# Stepwise mutation of a minibinder against a SleB domain protein

The target was a cell wall hydrolase SleB domain-containing protein.

Target sequence: MGQDRDVDVLARTLWGEARGEGAAGMVAVGWTIRNRAAKPSWWGRDIVSVCQAPYQFSCWNKSDPNYPYLSGAKQIPAGEYLRAREASLAVISGSQPDPTGGATHYYATTMAKPPAWAAQAKRTATIGRHVFFRDVP

Starting minibinder sequence: NYTEDEVDELIQEFLKAVEEGEATDEKALQEIADKIYEKSGVKITVRYDPKKALFDVLLTLPDGRRYKLILQPGFHGGAPARLEIN

The predicted pose of the binder on its target:
């Protein structure tokens, strides 16, 4: 029950947030979620709560075009779901080690200006179209 | 008078505009805040805290109630946000 829900909620979050990044990108984003859960804070204290925390991942907002797929009102295409679920399982089990160097934050490489918080953090990886950071203050 | 649901909707609108505009500094966030003020009457002031690398976003409703949002803007959940209650 609980682990199946963790895998499913994470898979749906990775599909909504990172399905265009491929398996490596979904694993990377999934590990940032796992890293947040491992350092319980205002962002949540487990996989489900980090994924679904208000104002975190826009795919969980009821007005977002992806929300009907995350809620189950519409079906995520089976192949896309299976790829996201494989990434989710790899993150939760640790069968693919953390490629982000312990990151809890990231931003898109296409952003014209880095977010202000990045200047005070440690850049740890670039994976796909994301730059990952740890030690955000 | 704004309900709690209406405040939440306004916060979601602000965050959506921040993401769509790729707004990452105080000036850019304040410009979005000012547009929302023009249509909602809710005053939104943005201040950057360099020690925490966070934006303090203060919402002041026409009836005087205040809400504080802590924001680290980024792309698609890459930086978390939360609402604080006074």
């Amino acid at each position: 029950m609980g682990q199946d829900r963790d895998v499913d909620v994470l898979a749906r979050t990775l599909w909504g947030e990172a399905r265009g990044e491929g398996a490596a990108g979904m694993v990377a984003v999934g590990w940032t979620i796992r890293n947040r859960a491992a350092k319980p804070s205002w962002w949540g204290r487990d996989i489900v709560s980090v994924c679904q925390a208000p104002y975190q991942f826009s795919c969980w907002n009821k007005s977002d075009p992806n929300y009907p797929y995350l809620s189950g009102a519409k079906q995520i295409p089976a192949g896309e779901y299976l790829r996201a679920r494989e990434a989710s399982l790899a993150v939760i089990s640790g069968s693919q080690p953390d490629p982000t160097g312990g990151a809890t934050h990231y931003y898109a490489t296409t952003m014209a200006k880095p977010p202000a918080w990045a200047a005070q953090a440690k850049r740890t990886a670039t994976i796909g179209r994301h730059v990952f950071f740890r030690d955000v203050p | 008078n704004y309900t709690e649901d209406e405040v939440d909707e306004l916060i979601q609108e602000f965050l959506k505009a921040v993401e769509e505009g790729e707004a990452t500094d105080e000036k850019a966030l304040q410009e979005i805040a000012d547009k929302i003020y023009e249509k909602s009457g809710v005053k939104i002031t943005v201040r950057y805290d360099p020690k925490k690398a966070l934006f303090d976003v203060l919402l002041t409703l026409p009836d005087g109630r205040r809400y504080k949002l802590i924001l680290q803007p980024g792309f698609h959940g890459g930086a978390p946000a939360r609402l604080e209650i006074n």

All structures and changes in binding described here were predicted by computation, and none was measured.

## Step 1: His76→Glu

Once His76→Glu was in the sequence, predicted affinity was essentially unchanged. This binder loop histidine had only grazed target Glu17 and Tyr106. Glutamate packed against Tyr106 and formed a backbone hydrogen bond to it, but also brought a negative charge near Glu17, which may have cancelled the gain. The starting design remained the parent sequence.

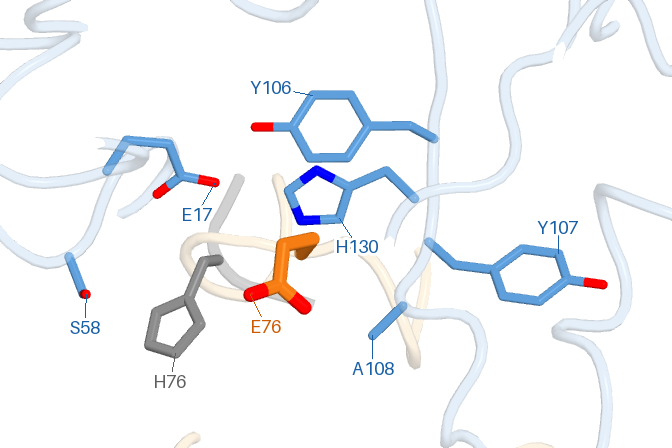
His76→Glu, with the old side chain in gray, the new one in orange, and target residues including Glu17 and Tyr106 in blue. In every panel, a dashed line is a polar contact in that particular model; the text goes by what most predictions agree on, which may be fewer bonds.

## Step 2: Ala81→Leu

Versus the parent sequence, Ala81→Leu was predicted to bind about equally well and was not kept. This strand position traded a backbone hydrogen bond to target Gln56 for packing against target Tyr55. Binder Phe75 gained contact with target Met111, while binder Ala79 lost contact with target Trp117. The exchanges apparently balanced.

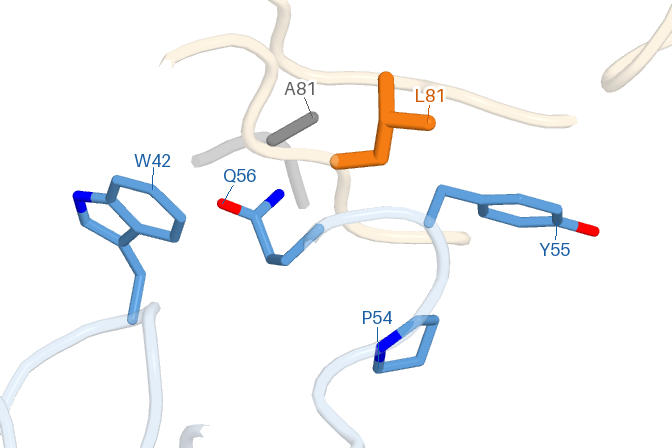
Ala81→Leu beside target Tyr55 and Gln56.

## Step 3: Glu19→Gln

According to the structural model, Glu19→Gln left binding largely unaffected. Neither residue at this helix position engaged the target consistently, which probably explained why the charge mattered little. A new backbone hydrogen bond from binder Gly77 to target Glu17 brought no evident benefit, and glutamate was retained.

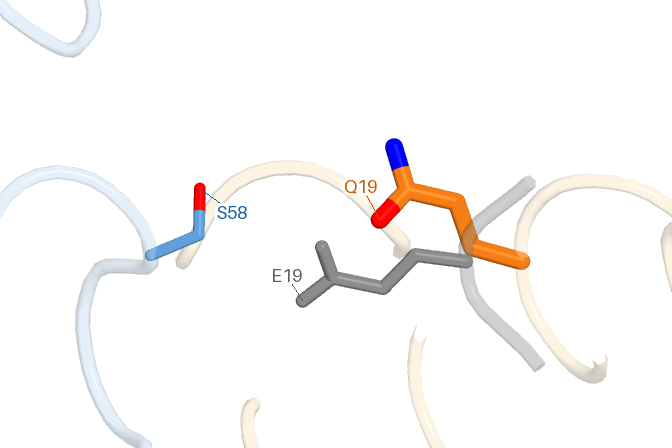
Glu19→Gln with target Ser58.

## Step 4: Gln72→Ile

The Gln72→Ile substitution reduced predicted affinity and was discarded. The loop glutamine had hydrogen-bonded to target His105 and rested against target Trp117. With isoleucine, the binder could not be placed reliably. A branched hydrocarbon cannot replace an amide's hydrogen bond, a plausible cause of the decline.

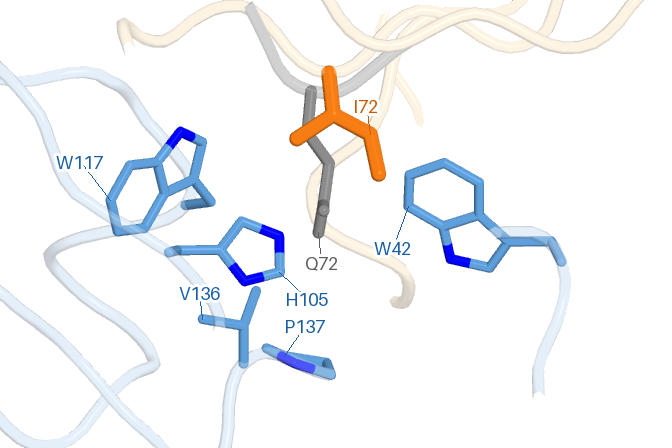
Gln72→Ile near target Trp42, His105 and Trp117.

## Step 5: Phe55→Lys

Given Phe55→Lys, the variant was expected to fall far short of the parent sequence in binding and was dropped. Binder Phe55, in the second strand, had no persistent target contact, yet the variant had no dependable binding geometry. Direct contacts did not explain this; a charged residue may have disrupted hydrophobic packing within the binder.

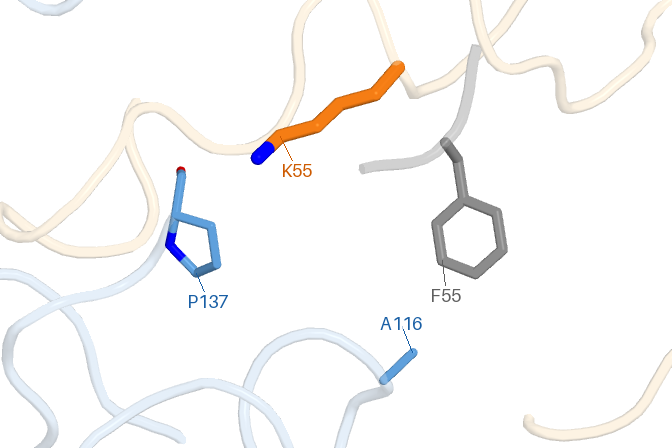
Phe55→Lys, overlaid on the earlier design's pose, with target Ala116 and Pro137.

## Step 6: Glu22→Gln

Once Glu22→Gln was in place, predicted affinity was higher. The loop glutamate had only brushed target Met111 and Ala112, whereas glutamine hydrogen-bonded to the Ala112 backbone. An amide can donate a hydrogen bond where a carboxylate cannot, which may have suited this stretch of main chain. The variant became the parent sequence.

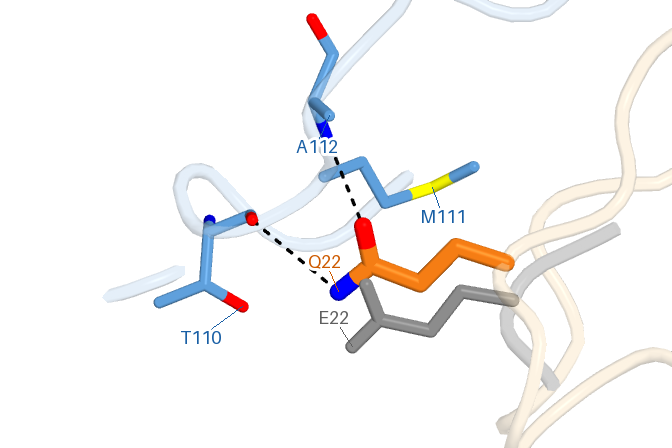
Glu22→Gln beside target Thr110, Met111 and Ala112.

## Step 7: Leu69→His

Versus the parent sequence, Leu69→His was predicted to bind far worse and was rejected. The leucine, in the third strand, had made only marginal contact with target Tyr55, and histidine left the binder's placement uncertain. Losing so light a contact seemed insufficient explanation, so the polar ring may instead have disturbed the binder's core.

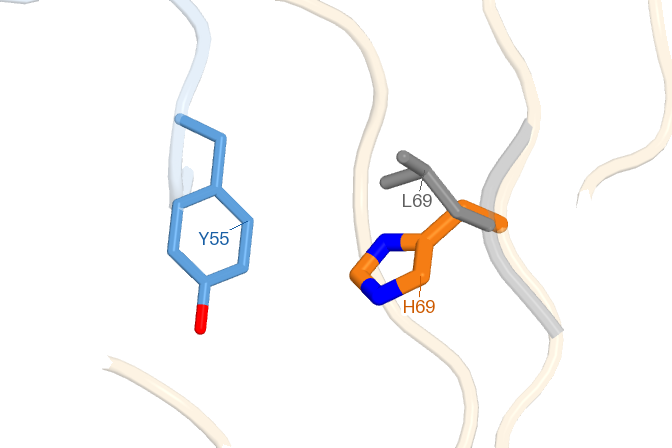
Leu69→His with target Tyr55.

## Step 8: Pro80→Ala

According to the structural model, Pro80→Ala left binding about the same, and proline stayed. This loop residue had packed against target Trp42, Trp43 and His105, whereas alanine merely skimmed target Tyr55 and Gln56. Binder Gly77 and Gly78 also lost backbone hydrogen bonds to target Arg36 and Tyr106, respectively, and binder Ala79 left target Trp117. These losses did not account for the neutral outcome.

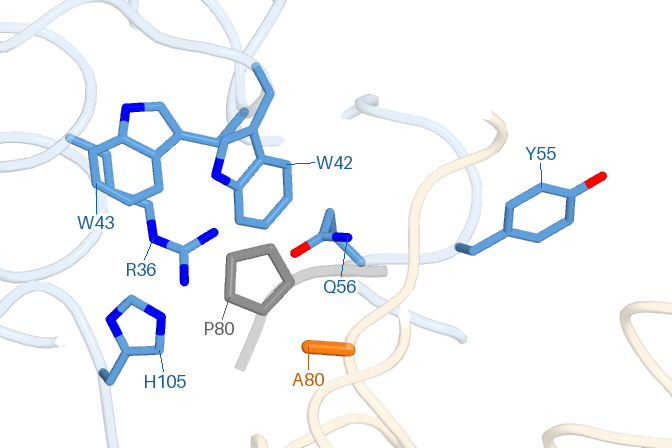
Pro80→Ala among target Trp42, Trp43, Tyr55, Gln56 and His105.

## Step 9: Leu15→Ile

The Leu15→Ile substitution was roughly neutral for predicted affinity and was not carried forward. Both isomers packed against target Tyr55 from the first helix, suggesting that this contact tolerated either branching pattern. Binder Ala79 gained a backbone hydrogen bond to target Gln56 without apparent advantage.

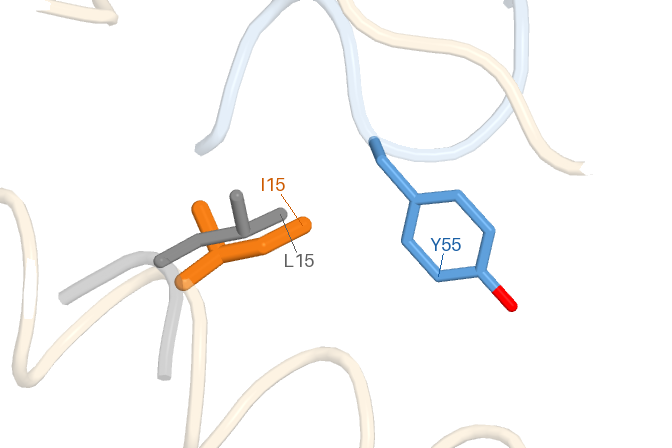
Leu15→Ile against target Tyr55.

## Step 10: Ile11→Val and Gly77→Phe

Given Ile11→Val and Gly77→Phe together, the variant was expected to surpass the parent sequence in binding by a wide margin, and both were carried forward. In the first helix, valine preserved isoleucine's packing against target Tyr55. In the loop, glycine's backbone hydrogen bond to target Arg36 gave way to one from phenylalanine to target Tyr106, and the new residue packed against target Glu17.

Elsewhere, binder Thr24 gained packing against target Lys113 and Pro114 and a main-chain hydrogen bond with target Ala116. Binder His76 and Gly78 lost backbone bonds to target Tyr106, and binder Ala79 lost contact with target Trp117. The aromatic ring plausibly filled space that glycine had left empty, but neither mutation was tested alone, so the gain belonged to the pair.

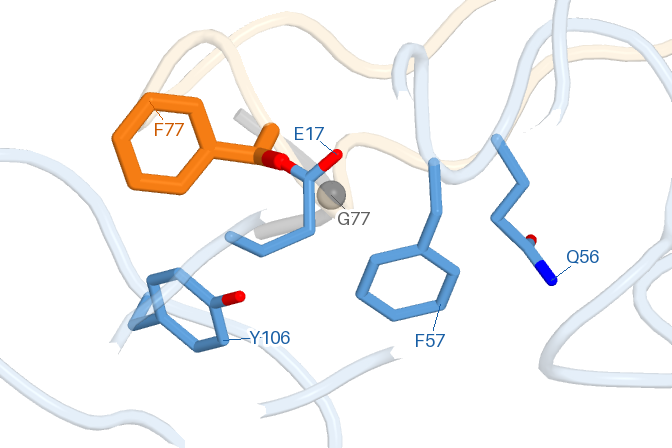
Gly77→Phe with target Glu17, Gln56, Phe57 and Tyr106.

## Step 11: Arg82→Gln

Once Arg82→Gln was introduced, predicted affinity was far lower, so arginine was retained. From the fourth strand it had lain against target Trp42, whereas glutamine made no lasting contact. Binder Thr24 also lost its newly acquired contacts. Arginine's long, positively charged side chain suits an indole ring, and the shorter, neutral amide probably could not stand in for it.

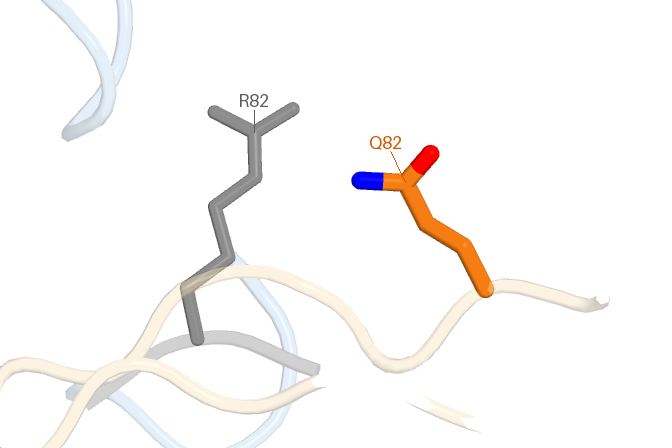
Arg82→Gln, with the old binder overlaid on the new pose and no target residue near enough to draw.

## Step 12: Val57→Ile

Versus the parent sequence, Val57→Ile was predicted to bind better, and it was carried forward. Neither residue at this second-strand position touched the target consistently, and the salt bridge between binder Asp25 and target Lys113 disappeared. The contacts did not explain the gain, although the larger side chain may have improved the binder's internal packing.

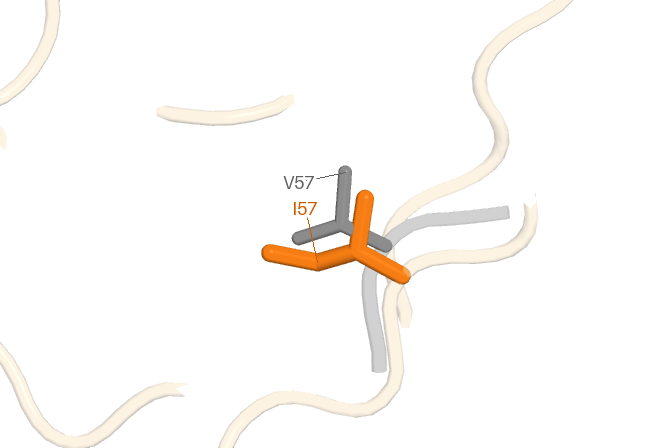
Val57→Ile, with no target residue close enough to show.

## Step 13: Pro73→Arg

According to the structural model, Pro73→Arg greatly decreased binding, and it was discarded. The loop proline had formed a backbone hydrogen bond to target Trp117; arginine instead packed against target Ala116 in a shifted pose. Binder Thr24 moved its packing from target Lys113, Pro114 and Pro115 to Ala116, and new contacts between binder Gln22 and target Lys113 did not compensate. Proline's rigidity may have held the loop in register.

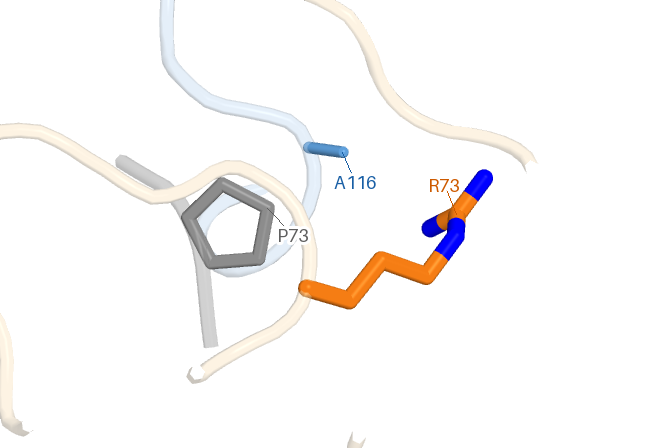
Pro73→Arg near target Ala116, with the old binder overlaid on the new pose.

## Step 14: Val11→Tyr

The Val11→Tyr substitution sharply reduced predicted affinity and was rejected. Tyrosine still contacted target Tyr55, but the binder shifted. Binder His76 engaged target Glu17, while binder Thr24 lost its packing against target Lys113 and Pro114 and its bond with target Ala116. Since valine and isoleucine had both fitted this helix position, the ring was probably too bulky.

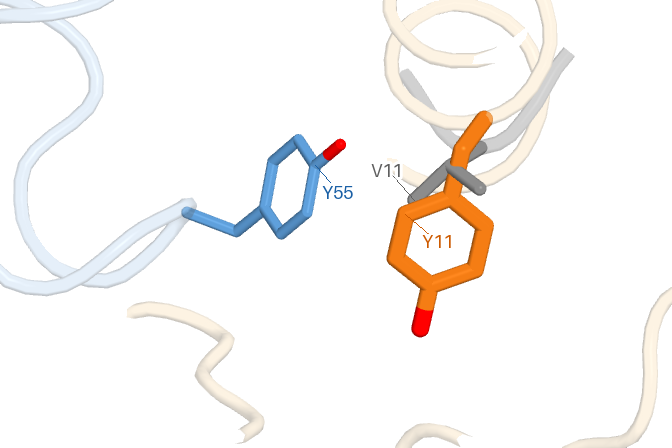
Val11→Tyr against target Tyr55.

## Step 15: Gln72→Ser

Given Gln72→Ser, the variant was expected to bind far more weakly than the parent sequence and was dropped. Glutamine had packed among target Trp42, His105 and Trp117 while hydrogen-bonding to His105; serine yielded no reliable placement. Together with the isoleucine result, this suggested that the site needed both reach and a polar tip.

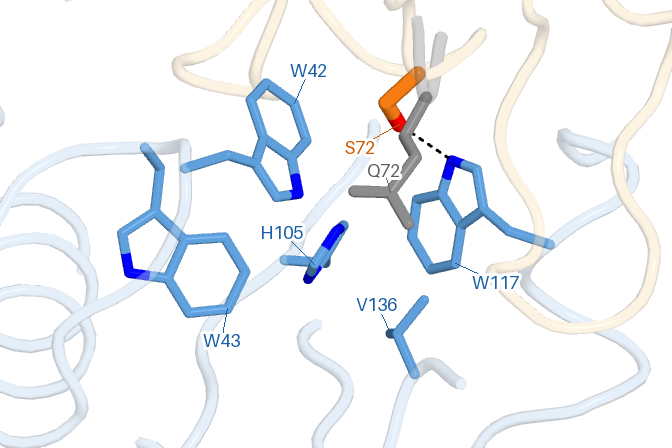
Gln72→Ser among target Trp42, His105 and Trp117.

## Step 16: Phe75→Met

Once Phe75→Met was in the sequence, computed affinity was much lower, and phenylalanine stayed. Its ring had rested on target Met111, whereas methionine at this loop position contacted target His105 and Tyr106. Binder Gln12 lost its hydrogen bond to target Asn61, and binder Thr24 lost packing against target Lys113 and Pro114, although binder Asp25 regained its salt bridge. The flexible chain may have seated the loop less well than a flat ring.

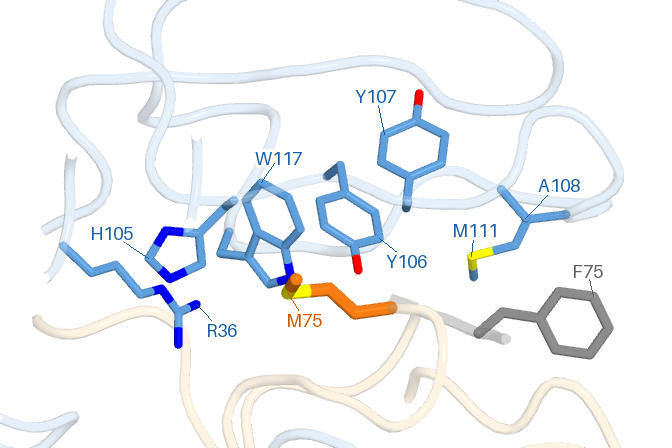
Phe75→Met with target His105, Tyr106 and Met111.

## Step 17: Gly74→Trp and Phe75→Leu

Versus the parent sequence, Gly74→Trp with Phe75→Leu was predicted to bind far worse, and neither was kept. The loop glycine had shared a main-chain hydrogen bond with target Ala108. Tryptophan instead packed against target Met111 and Pro115, while leucine lost phenylalanine's Met111 contact and found no stable replacement. The binder's Asp25 salt bridge returned, but binder Gln12 lost its bond to target Asn61, and binder Thr24 its contacts with target Lys113 and Ala116. Either mutation, or both, could have been responsible.

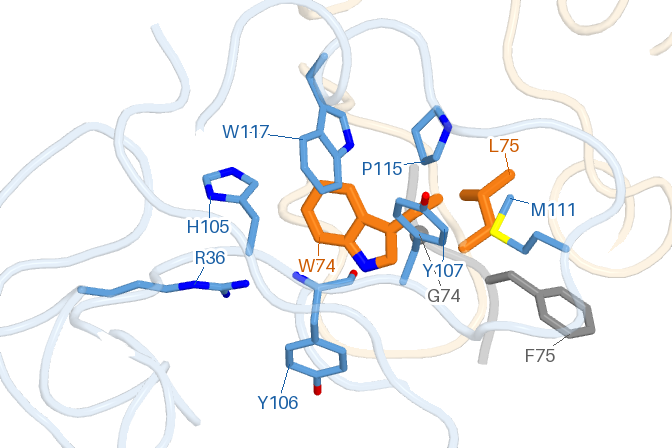
Gly74→Trp and Phe75→Leu near target Met111, Pro115 and Trp117.

## Combined mutations: Ile11→Val, Glu22→Gln, Val57→Ile and Gly77→Phe

The best design carried these four mutations. It was predicted to bind far better than the starting design, with a confidently modelled interface.

Final sequence: NYTEDEVDELVQEFLKAVEEGQATDEKALQEIADKIYEKSGVKITVRYDPKKALFDILLTLPDGRRYKLILQPGFHFGAPARLEIN

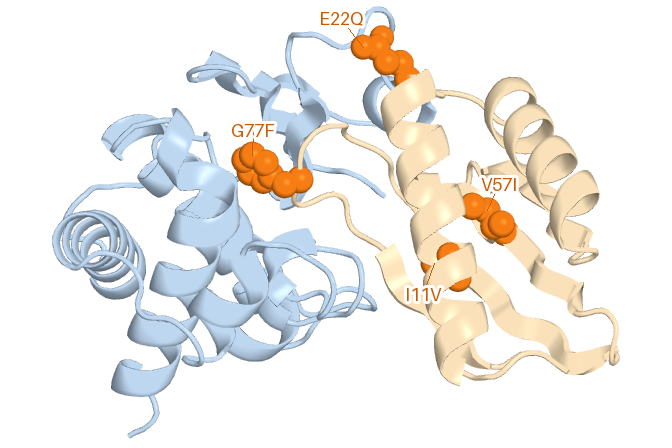
The final complex, with the target in pale blue, the binder in pale orange, and side chains differing from the start as orange spheres.

## What the predictions favored

The predictions favored a binder whose loop from Gln72 to Pro80 carried much of the interface. Its preferred residues were a long, polar glutamine at 72, proline at 73 and phenylalanine at 75, with Gly74 bonding to the target's main chain. Binder Phe77, introduced only together with Val11, ultimately packed among target Glu17, Ala18, Val29, Tyr106 and His130.

Around target Tyr55, the models favored aliphatic side chains at binder positions 11 and 15. They also preferred binder Arg82 against target Trp42, a neutral amide at binder position 22, and poses that kept binder Thr24 against target Lys113 to Ala116. Binder strand positions 55, 57 and 69 were best filled by hydrophobic residues despite limited target contact.

The predictions argued against placing charged or polar residues at binder positions 55 and 69, adding aromatic bulk at 11, shortening Gln72 or Arg82, and replacing Pro73 or Phe75.